# Fitting a minibinder to a Lokiarchaeota OB domain-containing protein

The binder covers a surface formed by a helix near the end of the target chain, together with neighboring loops and strands. Greasy and aromatic side chains lie there among charged ones. The target is an OB domain-containing protein from Candidatus Lokiarchaeota, and the 72-residue minibinder meets it with helices 1 and 4. All structures and effects on binding here come from computation, not experiment.

Target sequence: MSNHYAKQRIVKEITNDDERIQVTGYIKNRIDNENIMLDDKTGEVKVKLIKIDDFNFKENDLINVIGDLELQSNGEKVINADIIQDMNKLNFEYYQKLYKLKKEFDK

Starting binder: SDELFEEMIEIIKDMLKEAGVDDDIVDIIIRALREGKPEVVEPLFEEFGDGDVLGFLIRLFLDMIMDSEDDS

The two are predicted to dock like this:
């Protein structure tokens, strides 16, 4: 129920007006115990893990991150994640193509 | 355009088949998506293994369609 309302985004399209979003991308690296950097091939975004009980993912895993967009005082956009989904079986190339087609469809 | 919509449908079909979904079930899913009845499909995904990817794909496709249909 709650994840049905999160707007699907690619990193380069995230705006200051976004509230609850989801982003699918690769874990680039672990920043520290509570933060990762996510790279979806359009950009990188920091993801907070403070609400995640069992973070069992590694660098280069493909995940979908669902959470609330936070704007930090320095202007940085960060996703405060409350749901992480395993997307390693997702064909990321098809996902990217589908996203592009949707943008053309909406024009 | 109908052409772009049909191309998106074909990609979704291919992604479902790669996830191991039988052709008959793919057809049911696609028909339910075209008719805007995602609740018909949700119980099927609980039976067919990788629910995160399948649930993600269905939600993604519906989100794409409902945004373009001036949904409030």
């Amino acid at each position: 129920m709650s994840n049905h309302y999160a707007k699907q985004r690619i990193v380069k399209e995230i705006t200051n007006d976004d509230e609850r979003i989801q982003v699918t991308g690769y874990i680039k690296n672990r920043i520290d115990n509570e933060n990762i950097m996510l790279d979806d091939k359009t950009g990188e975004v920091k993801v907070k893990l403070i609400k995640i009980d069992d973070f069992n993912f590694k660098e280069n895993d493909l995940i979908n991150v669902i959470g609330d967009l936070e704007l930090q005082s320095n202007g940085e956009k960060v996703i405060n994640a409350d749901i992480i989904q395993d997307m390693n079986k997702l064909n990321f190339e098809y996902y990217q193509k589908l996203y592009k087609l949707k943008k053309e469809f909406d024009k | 355009s109908d052409e772009l919509f049909e191309e998106m449908i074909e990609i979704i079909k291919d992604m479902l088949k790669e996830a191991g979904v039988d052709d008959d079930i793919v057809d049911i899913i696609i028909r339910a998506l075209r008719e805007g009845k995602p609740e018909v499909v949700e119980p099927l995904f609980e039976e067919f293994g990788d629910g995160d990817v399948l649930g993600f794909l269905i939600r993604l496709f519906l989100d794409m369609i409902m945004d373009s249909e001036d949904d409030s």

Mutations always refer to the binder. Each variant is built on the running best, initially the starting binder, and compared with it.

## I11L and L60F

What follows from I11L in helix 1 together with L60F in helix 4?

The variant is more likely to bind, by the model, and becomes the running best. Binder L11 keeps isoleucine's contacts with target Y94 and K97 and adds L98. Binder L60 only grazed target Y95 and L98, whereas F60 rests against both and reaches Q8, Y99 and K102. The ring probably fills spare room, though the two mutations share the credit.

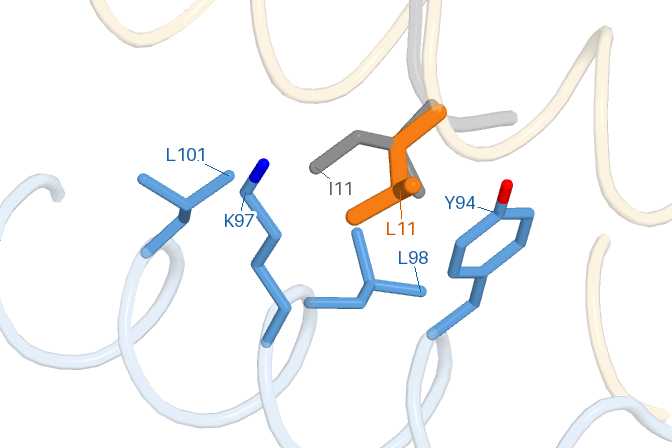
I11L beside target Y94, K97, L98 and L101, with the old side chain gray, the new one orange and target residues blue. Only one of the repeated predictions is pictured each time, with dashes for its possible hydrogen bonds; only those that persist from model to model count as bonds in the text.

## F60M

Can the flexible methionine of F60M stand in for the ring?

The model makes this variant less likely to bind. Binder M60 holds target Y95 and L98 but gives up Q8, Y99 and K102. Greasiness alone seems insufficient at a site that a broad ring spans. F60 stays.

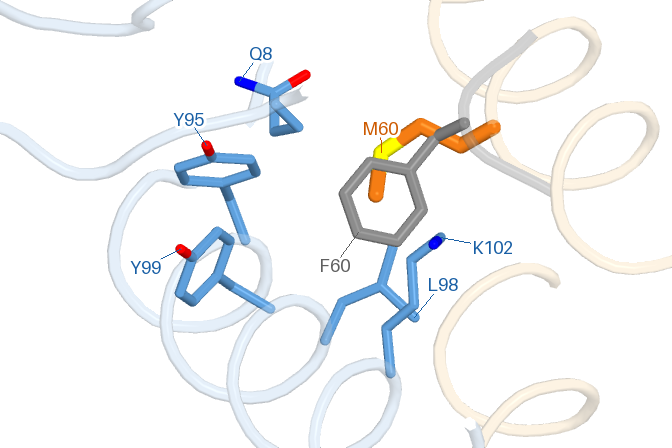
F60M with target Q8, Y95, L98, Y99 and K102.

## L57Y

How does helix 4 take a tyrosine, with L57Y?

Predicted binding becomes far less likely. Binder L57 lightly brushed target L90 and L98. Y57 leans on L90, while binder M15 loses its contact there. Either the bulk or the polar hydroxyl could be costly in this greasy neighborhood, and leucine is kept.

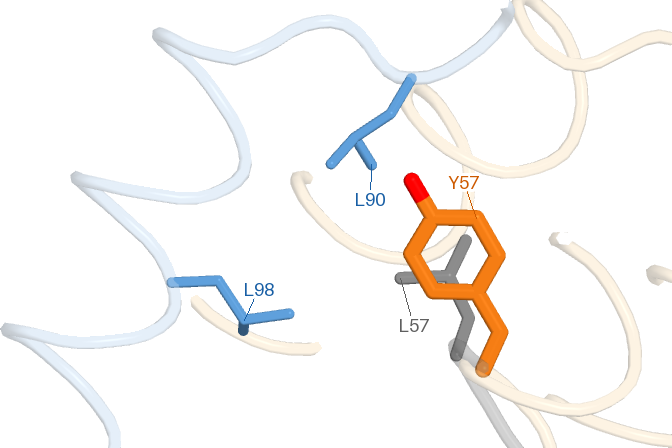
L57Y with target L90 and L98.

## L57F

What about L57F, the same ring without the hydroxyl?

By the model, binding is about as likely as before. Binder F57 also meets target L90, and contacts shuffle elsewhere: binder R59 gains target I66, while binder V53 loses target M87 and K89. Since a ring is tolerated, tyrosine's hydroxyl was probably the problem. The running best retains L57.

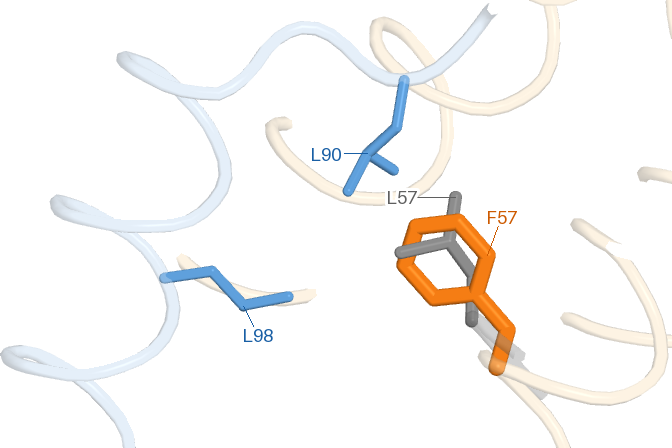
L57F with target L90 and L98.

## E7F and V53Q

What happens with E7F in helix 1 and V53Q in helix 4?

This pair is far less likely to bind, by the model, which cannot place the binder reliably. Binder E7 had lain against target L101, and binder V53 against target M87, K89 and L90. A polar amide may suit that largely greasy spot poorly, but neither mutation can be blamed separately. Both are dropped.

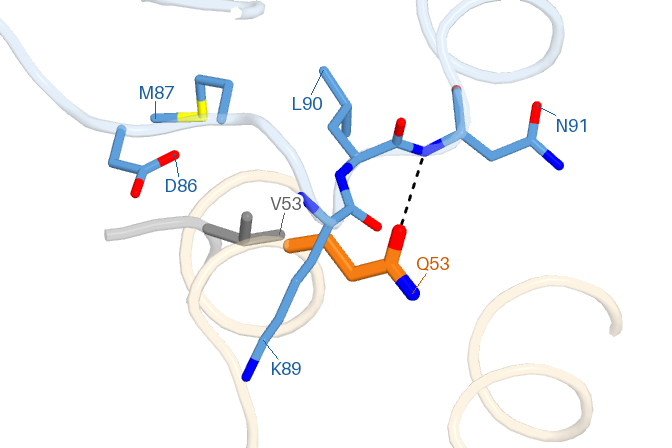
V53Q with target D86, M87, K89, L90 and N91.

## M64I

Does branching matter for M64I in helix 4?

The computed likelihood of binding hardly moves. Binder I64 touches target K102 and F105 just as methionine did, although binder F60 slips from target Q8 and Y99. Either hydrophobic side chain seems to serve, and M64 remains.

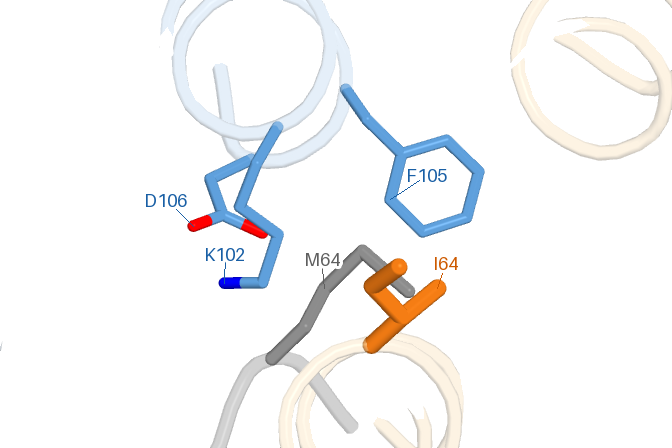
M64I with target K102, F105 and D106.

## V53A

What does trimming a side chain with V53A do?

The variant is about as likely to bind, by the model. Binder A53 gives up valine's contacts with target M87, K89 and L90 and merely skims D86. The pose shifts, bringing binder F61 onto target L90 and L98, which may compensate. V53 is kept.

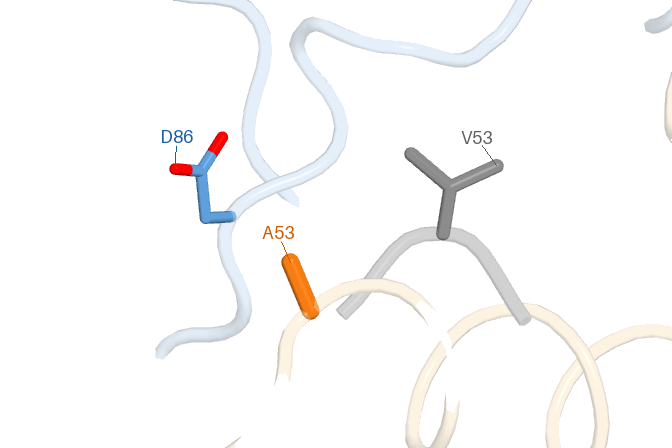
V53A near target D86, with the old binder laid onto the new pose.

## D67R

How does the charge reversal D67R, late in helix 4, fare?

The model rates it more likely to bind, and it becomes the running best. Binder D67 formed a salt bridge with target K102 but sat near the like-charged D106. R67 bridges to D106 instead, while lying near the positive target K7 and K102. Each arrangement mixes attraction and repulsion, so the contacts do not fully explain the gain. Arginine's length and flexibility may allow a better pairing.

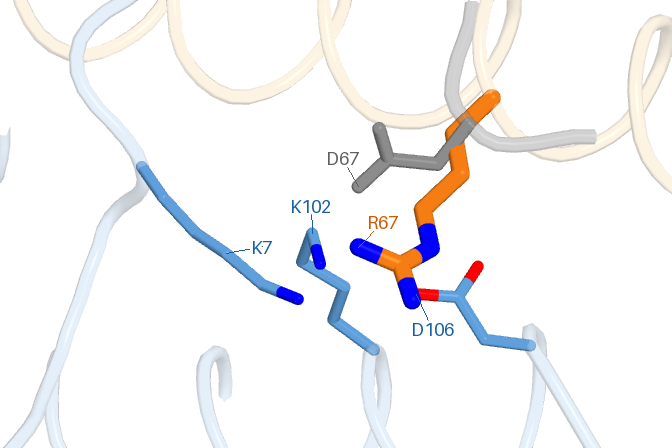
D67R with target K7, K102 and D106.

## M66R

What comes of another arginine next door, with M66R?

Binding becomes less likely in the model. Neither side chain at binder position 66 touches the target consistently, yet binder F60 loses target Q8 and Y95. The effect is presumably indirect, perhaps through how helix 4 sits. M66 stays.

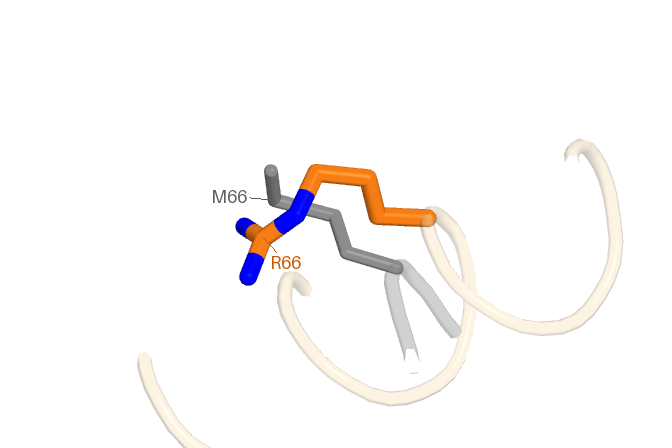
M66R, with no target residue close enough to be drawn.

## A19L and S68H

What is the effect of enlarging two small residues, A19L in helix 1 and S68H in helix 4?

Together they leave the binder less likely to bind, by the model. Binder L19 meets target K89 as alanine did, and binder H68, like serine, scarcely reaches target F105. Meanwhile binder R67 loses its salt bridge and binder F56 loses target L90. The added bulk may disturb these neighbors, and neither mutation is kept.

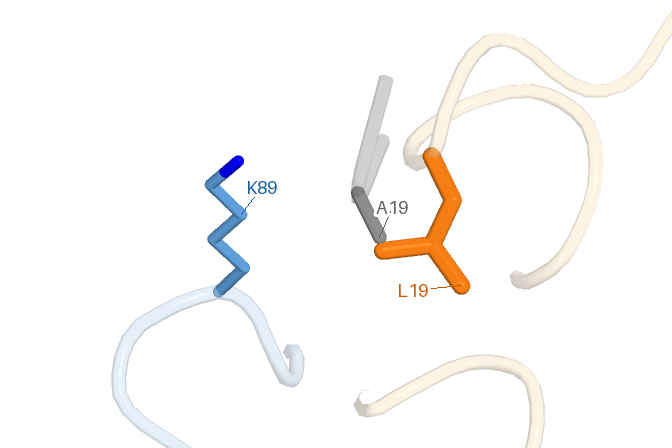
A19L with target K89.

## D52E and M66R

What if D52E, early in helix 4, accompanies M66R?

The model finds this combination less likely to bind. Binder D52 lay against target D86 despite their like charges. E52 instead touches target Q85 and hydrogen-bonds to the D86 backbone, while binder R66 still has no steady partner. M66R was unfavorable alone, so glutamate's role is unclear. Both are discarded.

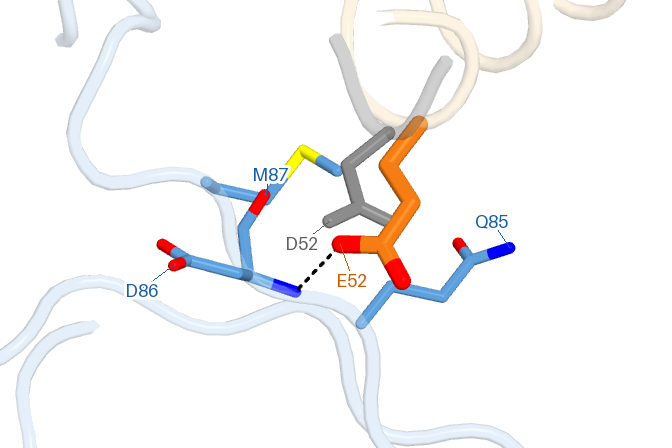
D52E with target Q85, D86 and M87.

## F5K and F60I

How does the binder fare when F5K in helix 1 and F60I in helix 4 replace two rings?

It is less likely to bind, by the model. Binder F5 rested on target F105, which K5 hardly reaches. Binder I60 retains target Q8 and L98 but loses Y95, Y99 and K102. Either loss of hydrophobic coverage could matter, and both phenylalanines stay.

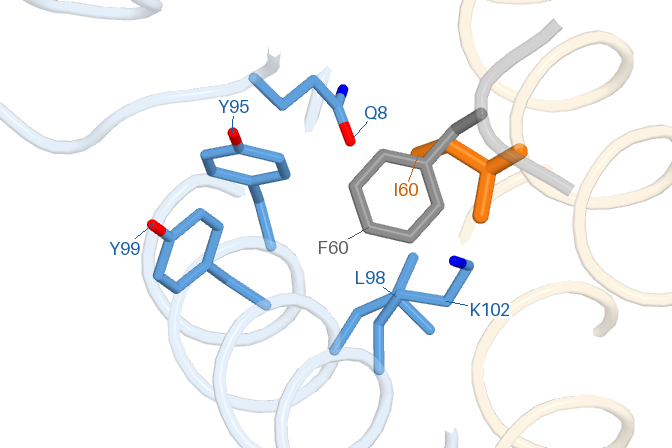
F60I with target Q8, Y95, L98, Y99 and K102.

## D52E

What does D52E do by itself?

The modelled chance of binding falls. Binder E52 now only brushes target D86 and M87, without the backbone hydrogen bond seen earlier. The charge is unchanged, so the shorter aspartate may simply fit better, and it is retained.

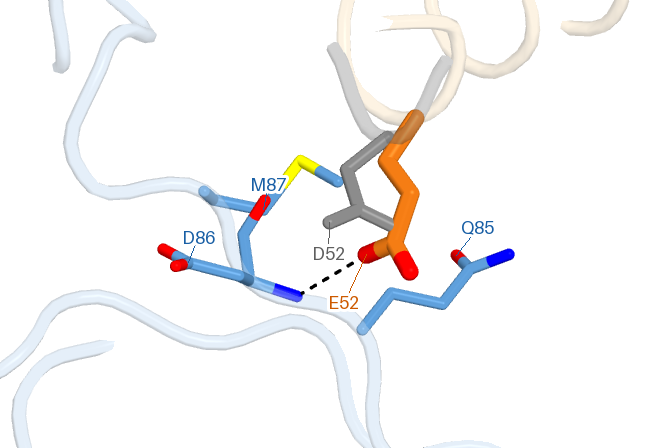
D52E with target Q85, D86 and M87.

## F60Q and D71R

What results from two helix 4 mutations, F60Q and D71R?

The variant is far less likely to bind, by the model. Binder Q60 hydrogen-bonds to target Q8 and K102 but abandons the ring's contacts with Y95, L98 and Y99. Binder R71 lies against target D106 and hydrogen-bonds to its backbone, where aspartate had barely reached. The new bonds apparently cannot repay the lost packing, though the mutations are not separated here. Neither carries forward.

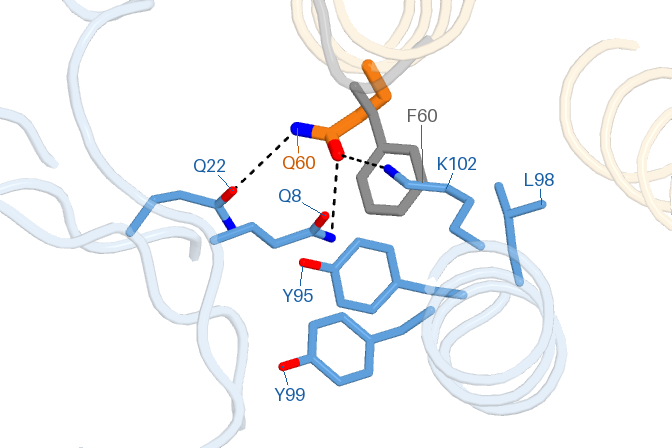
F60Q with target Q8, Q22, Y95, L98, Y99 and K102.

## S68Y

How does an aromatic side chain do near the end of helix 4, with S68Y?

By the model, binding is less likely. Binder Y68 settles against target F105, which serine only skimmed. However, binder A19, F56 and F60 lose target K89, L90 and Q8, respectively. A local gain seems to cost fit elsewhere, so S68 remains.

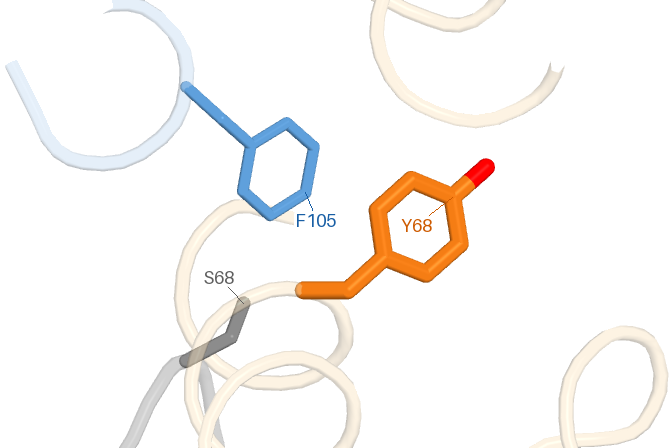
S68Y with target F105, the old binder laid onto the new pose.

## F60Q and M66R

What happens when F60Q is paired with M66R?

The model judges the pair far less likely to bind. Binder Q60 again trades the ring's packing for hydrogen bonds to target Q8 and K102, and binder R66 finds no lasting contact. The drop exceeds that of M66R alone, which suggests that glutamine is costly here. Both mutations are set aside.

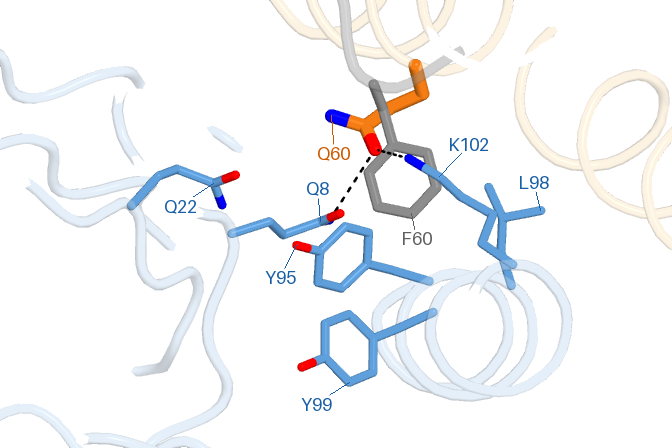
F60Q with target Q8, Q22, Y95, L98, Y99 and K102.

## D14A

What does removing a charge from helix 1 with D14A achieve?

The predicted likelihood of binding is essentially unchanged. Binder A14 sits against target Y94, which aspartate touched only lightly, but this small contact seems to count for little. D14 stays.

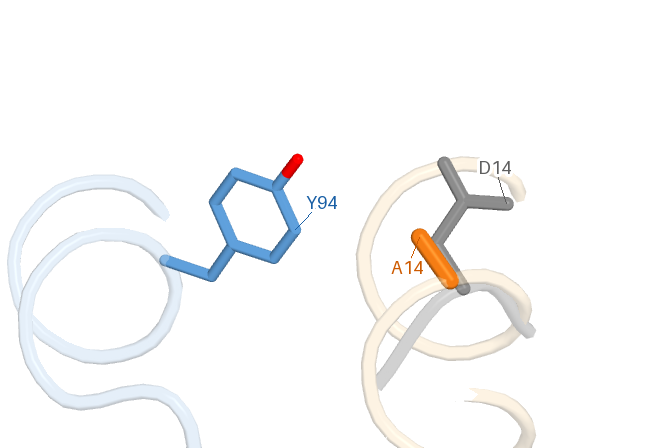
D14A with target Y94.

## The resulting design

The best design overall carries I11L, L60F and D67R. By the model, it is far more likely to bind than the starting binder, and its interface is predicted with confidence.

Final binder: SDELFEEMIELIKDMLKEAGVDDDIVDIIIRALREGKPEVVEPLFEEFGDGDVLGFLIRFFLDMIMRSEDDS

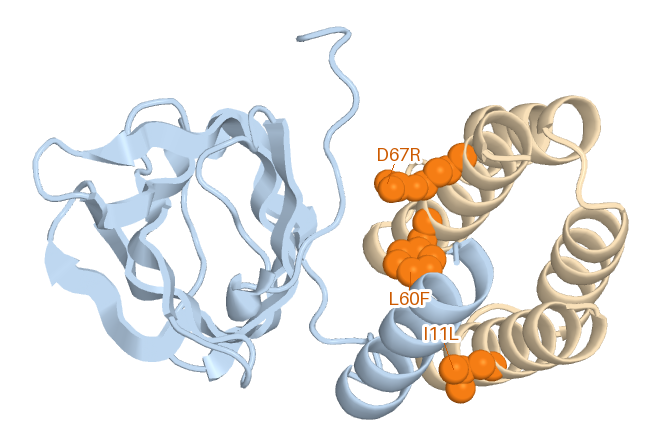
The whole final complex, target pale blue and binder pale orange, with side chains that differ from the start as orange spheres.

## What this target wants

The predictions favor hydrophobic coverage of the target helix and the loop before it. In binder helix 1, L4, F5, M8, L11, I12 and M15 cover a stretch from target L90 through Y94 and L98 to F105. At the margins, binder E7 forms a salt bridge with target K97, and binder E18 hydrogen-bonds to target N91.

In helix 4, binder V53 and F56 cover target M87 and L90. Position 60 does best with phenylalanine, which spans target Q8, Y95, L98, Y99 and K102. Position 67 prefers arginine, paired with target D106, to aspartate. The model tolerates alanine at binder positions 14 and 53, phenylalanine at 57 and isoleucine at 64.

The predictions argue against smaller or polar replacements for binder F60, tyrosine at 57, glutamate at 52, arginine at 66 and bulky residues at 68. On this surface, a new contact or hydrogen bond seems to offer little when it costs the central packing.